This site asks a binder to cover greasy leucine and phenylalanine side chains while also accommodating nearby acidic groups and an exposed strand backbone. The target is an EfeO-type cupredoxin-like domain-containing protein from a Gemmatimonadota bacterium, and the binder is a 68-residue minibinder. Every structure and change in binding described here is a model's prediction, not an experimental observation.

Target sequence: MRPRYLTALAALTCVLAAGACERSDPELQPDDLLRDSLGLGDADRVHTVRISTEADRERAEPATVEIVPGDLVQFMTEDRRPHTVAFLMDSLPDAEAAFLRGGAQEGSPPLVDPESRFLVSFRDAPEGRYPFVVEGTGEAARGVVVVAPPQGRR

Starting binder: MFSKKKIKRAFKRFRKRYGEDWKLLIRKVSTEEFKNWLYEVIFYREEGGEIVEKIIFYVPYDEKSRLQ

Folding the sequences together gives this model.
Amino acid sequence: MRPRYLTALAALTCVLAAGACERSDPELQPDDLLRDSLGLGDADRVHTVRISTEADRERAEPATVEIVPGDLVQFMTEDRRPHTVAFLMDSLPDAEAAFLRGGAQEGSPPLVDPESRFLVSFRDAPEGRYPFVVEGTGEAARGVVVVAPPQGRR
Amino acid sequence: MFSKKKIKRAFKRFRKRYGEDWKLLIRKVSTEEFKNWLYEVIFYREEGGEIVEKIIFYVPYDEKSRLQ
């Protein structure tokens, strides 16, 4: 049985804040596949980066992903070409690099099937920039995940 | 947070909704470059010995995340 302080701290506060924040971002709701396959729900926020090879170049769309701590990012392939996604670990400050290493999230194996999804959790992530590279059969492409505080920081 | 137990529980509901001919494969896979482990999670359906539908996720392998 969970203590009441956890209910008051997490459940009531989360309901108020989650109701405002999560319901204002419908495009970040997990799709039916994520819900049915991985058990994600309304409290999860998922940003999608689509990956393909176009005109002999790798493509990450969007190339800049702005998230808050706790969000998920899914890298999803759209073609049958092989792709890898890797964060540029040598370009990261120590805290950010340690975060990715601690979660075993530095990069994907080769993603060789269309609609393969590599998921990265930014739970407890330091704020900052997390550059990544997409490699495949084309010229490599770069992008960045930007972890910033919730809008209320202003 | 991803765990084998959570994924298997979700797959039970998935089969109930989408059909009993769906199957689950979970494998631990590594990347040589980062010396890390990920779960490769495959939901697949076969017809006549051929895979006709496949859903693939790569999710973090984290022993601490086994809380759920």

In the starting design, the binder's third strand pairs with the target's backbone at Arg117 and Leu119, while its first helix meets the target's Asp36 and Leu38. Each step is compared with the incumbent, the best design so far.

## Positions 54 and 56

What do p.Lys54Phe and p.Ile56Glu do together? Predicted affinity holds about level, so the incumbent stays. The binder loses Lys54's salt bridge to the target's Asp113, and Glu56 puts a like charge near that aspartate. New hydrogen bonds, from Glu56 to the target's Ser116 and from the binder's Asn36 to the target's Gly107 backbone, may compensate.

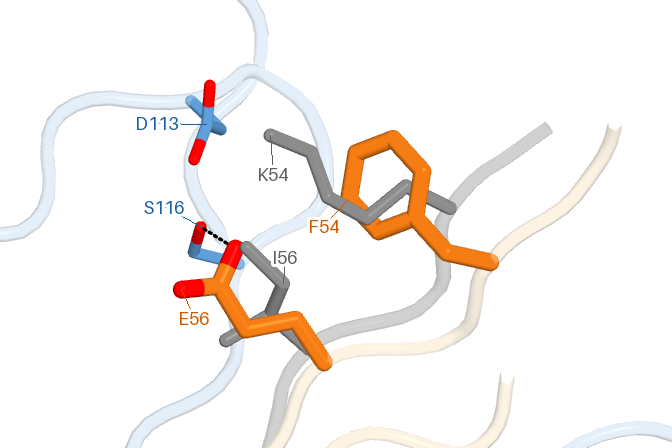
The swaps p.Ile56Glu and p.Lys54Phe near the target's Asp113 and Ser116, with old side chains gray, new ones orange and target residues blue. Only one of the repeated predictions is pictured each time, with dashes for its possible hydrogen bonds; only those that persist from model to model count as bonds in the text.

## Positions 38, 54 and 55

How does the binder take p.Leu38Glu, p.Lys54Glu and p.Ile55Thr? Computed binding goes down, and the swaps are dropped. The binder's Leu38 had rested on the target's Pro109 and Phe118, Lys54 had paired with Asp113, and Ile55 had touched Leu33. The variant has no reliable pose, but making greasy contacts polar and reversing a paired charge could each hurt.

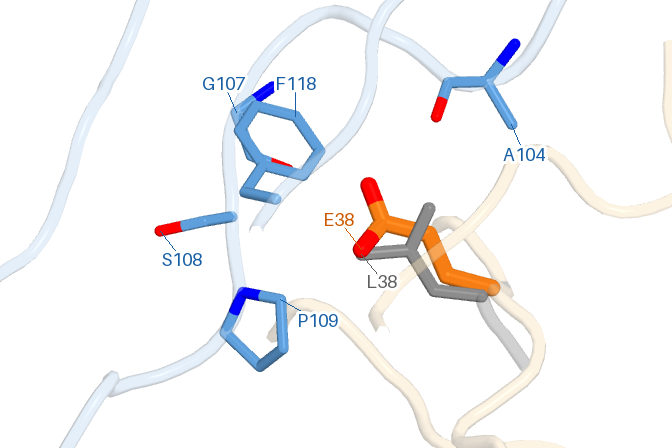
The swap p.Leu38Glu, with the target's Pro109 and Phe118.

## Along the third strand

What follows from p.Ile55Val, p.Phe57Pro and p.Val59Ala? Predicted affinity falls, and the incumbent remains. The variant's placement is uncertain. In the incumbent, Phe57 reaches the target's Leu33, Leu34, Ser37, Leu38, Arg117 and Leu119, with Ile55 and Val59 packing on either side. All three swaps remove bulk, and proline probably also distorts the pairing strand.

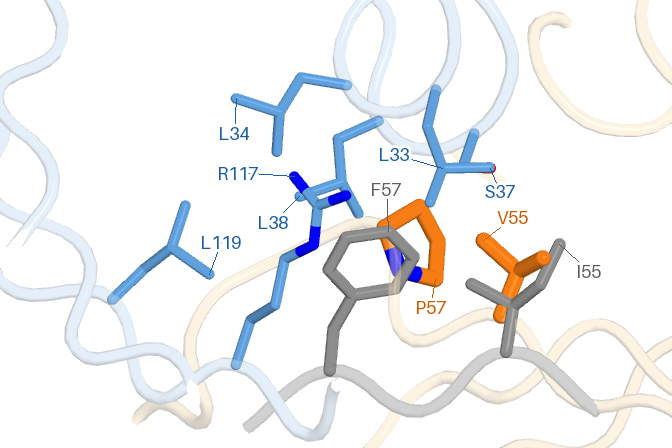
The swaps p.Phe57Pro and p.Ile55Val laid onto the earlier design's pose, with the target's Leu33, Leu34, Leu38 and Leu119.

## Position 60

What is the effect of p.Pro60Phe? Computed binding is essentially unchanged, and the swap is not kept. This loop residue trades the target's Gln105 for Gly103, while the binder's Ala10 shifts from the target's Leu38 to Ser37. Contacts seem to move without improving.

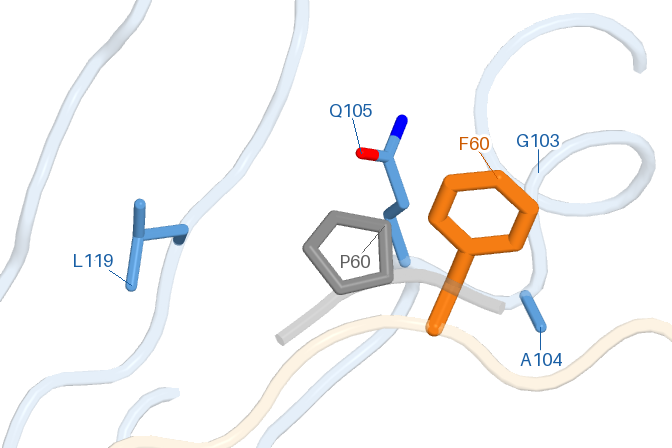
The swap p.Pro60Phe near the target's Gly103 and Gln105.

## Position 31

How does p.Thr31Val fare? Predicted affinity rises, making this the new incumbent. In the binder's first strand, Thr31 lay against the target's Ser108 and Pro109. Valine keeps only Ser108, and the binder's Asn36 loses its hydrogen bond to the target's Ala104 backbone, so the contacts do not explain the gain. Perhaps a methyl is easier to bury here than a hydroxyl.

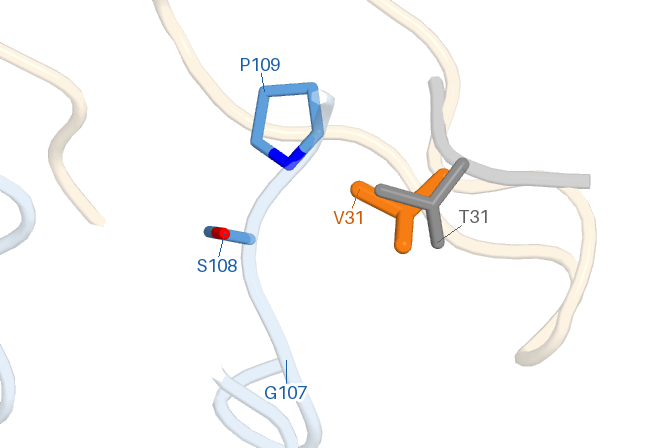
The swap p.Thr31Val beside the target's Gly107, Ser108 and Pro109.

## Positions 10, 34 and 53

What comes of p.Ala10Val, p.Phe34Ile and p.Glu53Ala? Computed binding goes down sharply, and none is retained. The binder's Ala10 had touched the target's Leu38, and Phe34 had covered Ala86, Met89, Glu106 and Gly107; Glu53 had no stable partner. Branched side chains might fit poorly, but without a trustworthy pose the cause stays open.

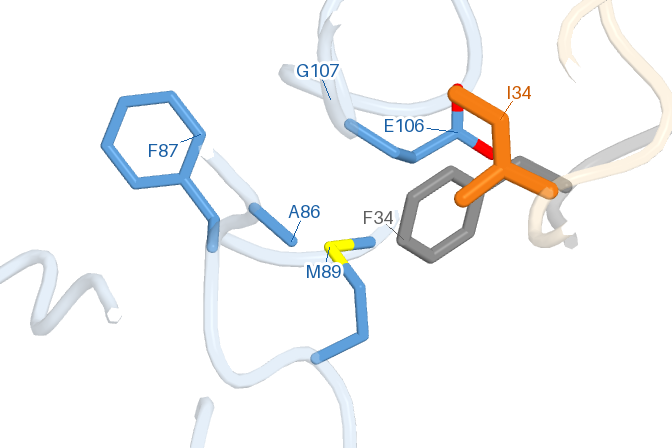
The swap p.Phe34Ile, with the target's Ala86, Met89, Glu106 and Gly107.

## Back to 54 and 56

What about p.Lys54Ala with p.Ile56Thr? Predicted affinity falls, so both are set aside. Thr56 preserves the backbone hydrogen bond to the target's Arg117, but neither new residue engages Asp113, and the binder's Phe57 slips off the target's Leu119. Losing the salt bridge may matter more here than in the first step, where new hydrogen bonds appeared.

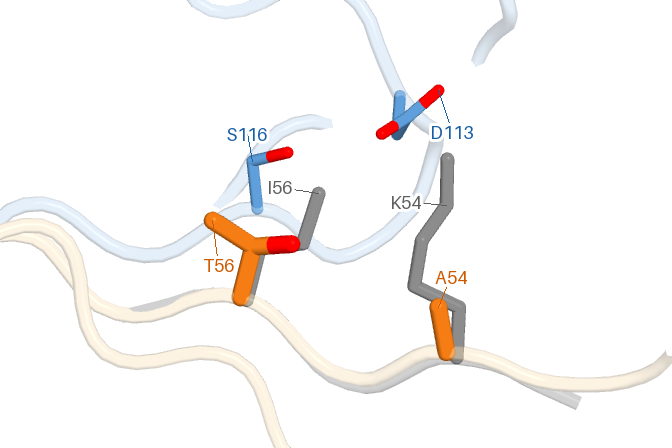
The swaps p.Ile56Thr and p.Lys54Ala near the target's Asp113 and Ser116.

## Isoleucine at 31

What does p.Val31Ile change? Computed binding stays about the same, and valine is retained. Isoleucine touches the target's Pro109 instead of Ser108, while the binder's Phe2 and Phe34 lose the target's Leu40 and Met89, respectively. Another branched, nonpolar side chain apparently serves equally well.

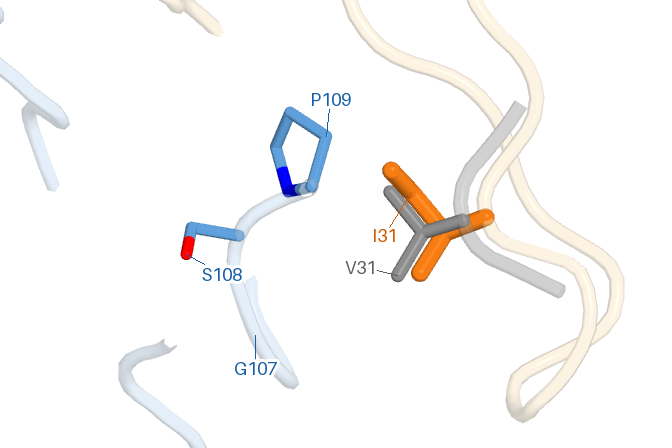
The swap p.Val31Ile beside the target's Ser108 and Pro109.

## Serine at 31

And p.Val31Ser? Predicted affinity falls, leaving valine in place. Serine only grazes the target's Gly107 and Ser108, and the binder's Phe57 loses the target's Leu119. The binder's Asn36 gains hydrogen bonds to the target's backbone at Ala104 and Gly107, evidently too little compensation. With both hydroxyl-bearing residues trailing valine, position 31 seems to prefer nonpolar bulk.

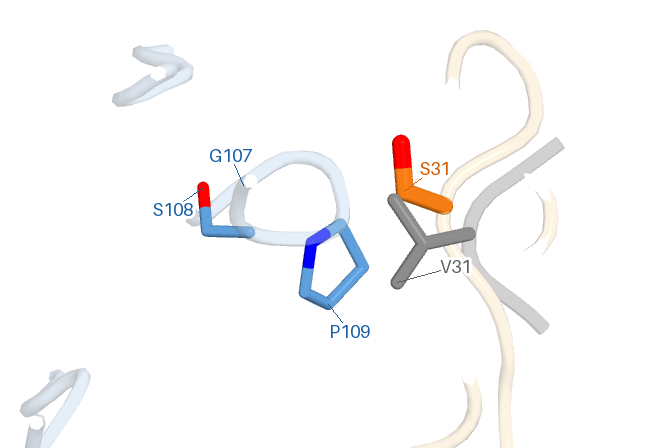
The swap p.Val31Ser beside the target's Gly107 and Ser108.

## Positions 38 and 59

Where do p.Leu38Tyr and p.Val59Ile lead? Computed binding goes down steeply, and the incumbent stands. The binder's Leu38 had fitted against the target's Pro109 and Phe118, and Val59 against Leu119. Both swaps add bulk, so crowding is plausible, though no dependable pose supports that reading.

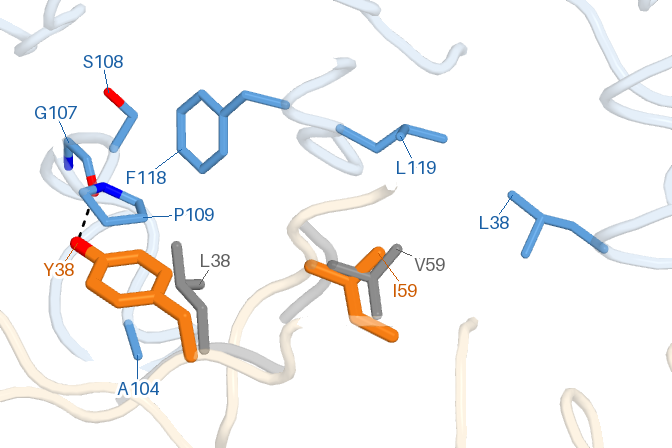
The swaps p.Leu38Tyr and p.Val59Ile, with the target's Pro109, Phe118 and Leu119.

## Positions 14 and 53

How do p.Phe14Leu and p.Glu53Phe play out? Predicted affinity falls, and the pair is discarded. Leu14 still touches the target's Asp36, and position 53 still has no steady partner. However, the binder's Tyr18 loses its packing and hydrogen bond with Asp36, and Phe34 leaves the target's Met89. These losses may outweigh new contacts from the binder's Ile7 and Val59 to the target's Leu38.

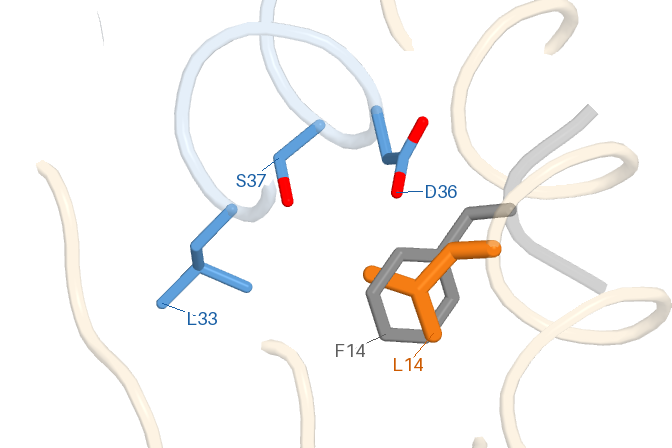
The swap p.Phe14Leu near the target's Leu33, Asp36 and Ser37.

## Positions 29 and 31

What happens with p.Val29Pro and p.Val31Tyr? There is a large fall in predicted affinity, so neither goes forward. The binder's Val29 had brushed the target's Pro109, and Val31 had sat on Ser108. The variant cannot be placed with confidence; proline may disrupt the first strand, or tyrosine may be too large.

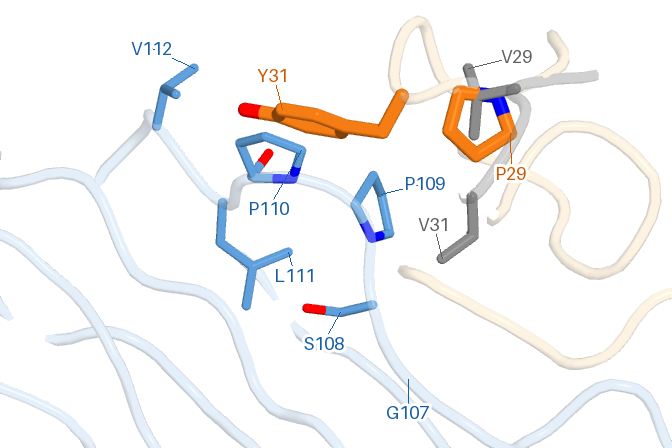
The swaps p.Val31Tyr and p.Val29Pro laid onto the earlier design's pose, with the target's Ser108 and Pro109.

## Positions 34 and 43

What results from p.Phe34Thr and p.Phe43His? Computed binding goes up substantially, and both join the incumbent. Thr34 keeps the target's Glu106 and Gly107 but gives up Ala86 and Met89, while His43 packs against Ser37 as phenylalanine did. The binder's Ile7 and Val59 gain the target's Leu38, and Lys54 now packs against Asp113, although the binder's Asn36 loses a hydrogen bond to the target's Glu106. Smaller, more polar residues may suit these polar partners, but neither swap is tested alone.

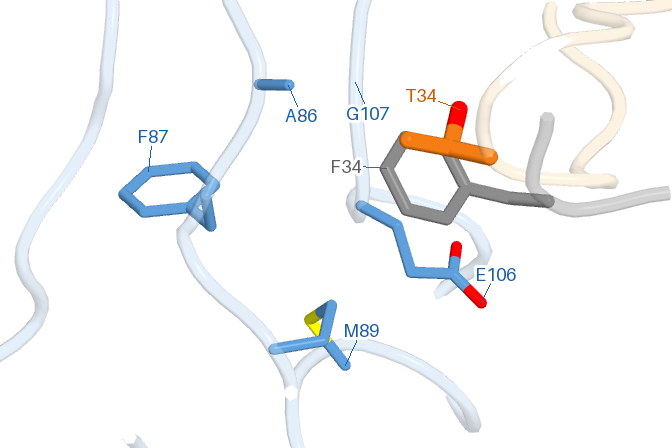
The swap p.Phe34Thr, with the target's Ala86, Met89, Glu106 and Gly107.

## Positions 43, 57 and 58

How does the design respond to p.His43Tyr, p.Phe57Ile and p.Tyr58Lys? Predicted affinity falls heavily, and all three are rejected. No convincing pose emerges. His43 had met the target's Ser37, Phe57 had covered Leu33, Leu34 and Leu38, and Tyr58 had lain on Pro109, Leu111 and Phe118. Removing both rings from the third strand probably costs much of this greasy contact.

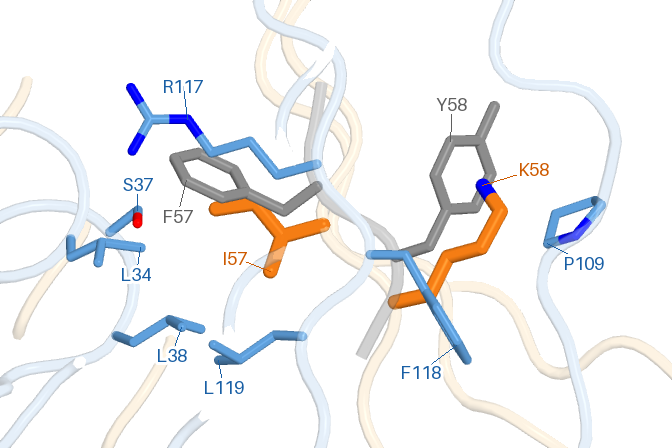
The swaps p.Tyr58Lys and p.Phe57Ile, with the target's Leu34, Leu38, Pro109 and Phe118.

## Positions 14, 41 and 59

What do p.Phe14Leu, p.Val41Met and p.Val59Ala bring? Computed binding goes down a long way, and the incumbent is kept. Leu14 stays on the target's Asp36, and Met41 newly reaches the target's Leu38. But Ala59 loses that leucine and scarcely reaches Leu119, while the binder's Ile7 and Lys54 lose packing on the target's Leu38 and Asp113. The methionine apparently cannot make up for these losses.

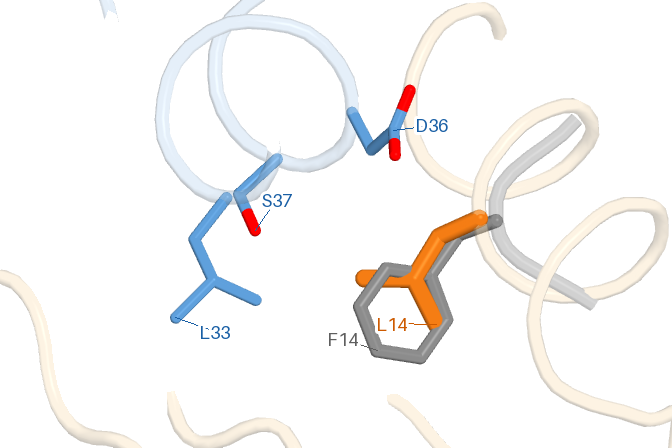
The swap p.Phe14Leu, with the target's Leu33, Asp36 and Ser37.

## Positions 2, 17 and 56

What is the outcome of p.Phe2Trp, p.Arg17Lys and p.Ile56Thr? Predicted affinity rises, and all three are adopted. Trp2 loses the target's Leu119 but keeps Leu38 and Leu40, adding a hydrogen bond to the Leu38 backbone, plausibly through its indole NH. Lys17 keeps the salt bridge to the target's Asp36 but not Asp32. Thr56 leaves the target's Asp113 while still pairing with Arg117. The binder's His43 and Arg66 gain hydrogen bonds to the target's Ser37 and Gly102 backbone, respectively. The new bonds may explain the gain, though no single swap can be credited.

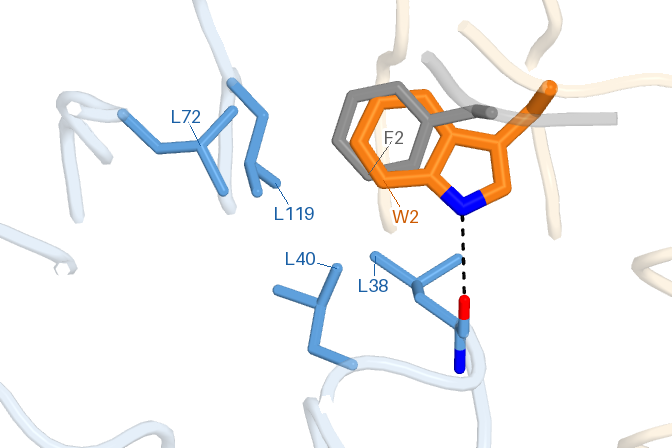
The swap p.Phe2Trp near the target's Leu38, Leu40 and Leu119.

## The resulting binder

The best design carries p.Phe2Trp, p.Arg17Lys, p.Thr31Val, p.Phe34Thr, p.Phe43His and p.Ile56Thr. Its predicted affinity is far above that of the start, and its interface is modelled with confidence.

Final binder: MWSKKKIKRAFKRFRKKYGEDWKLLIRKVSVEETKNWLYEVIHYREEGGEIVEKITFYVPYDEKSRLQ

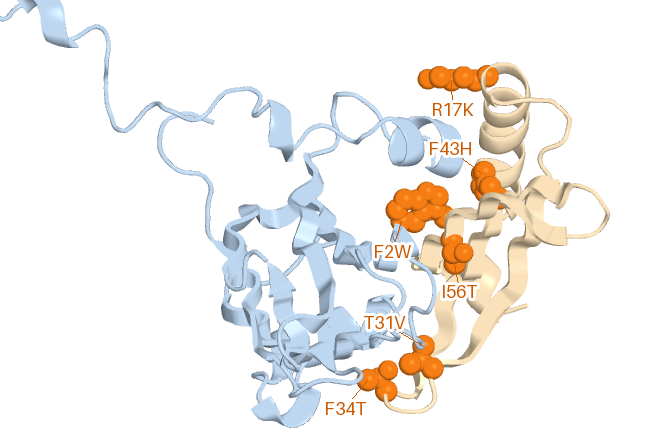
The whole final complex, with the target pale blue, the binder pale orange and side chains that differ from the start as orange spheres.

## What the target wants

The predictions favor a binder strand paired with the target's Arg117 and Leu119, with aromatic rings at binder positions 57 and 58 covering the greasy patches on either side. The binder's Leu38 and Val59 supply moderate aliphatic bulk against the target's Phe118 and Leu119. Position 31 does best with valine or isoleucine, the clearest preference because it is tested alone.

Around this core, the favored design meets the target's Asp36 with Phe14, Lys17 and Tyr18, and its Asp113 with Lys54. It also has small, polar Thr34 and the hydrogen-bonding rings of Trp2 and His43, though that evidence comes from combined swaps.

The predictions discourage serine at binder position 31. Less certainly, since these changes come in groups, they argue against proline in the contacting strands, losing the rings at 14, 57 or 58, shrinking Val59, and placing a charged or bulky residue at binder position 38.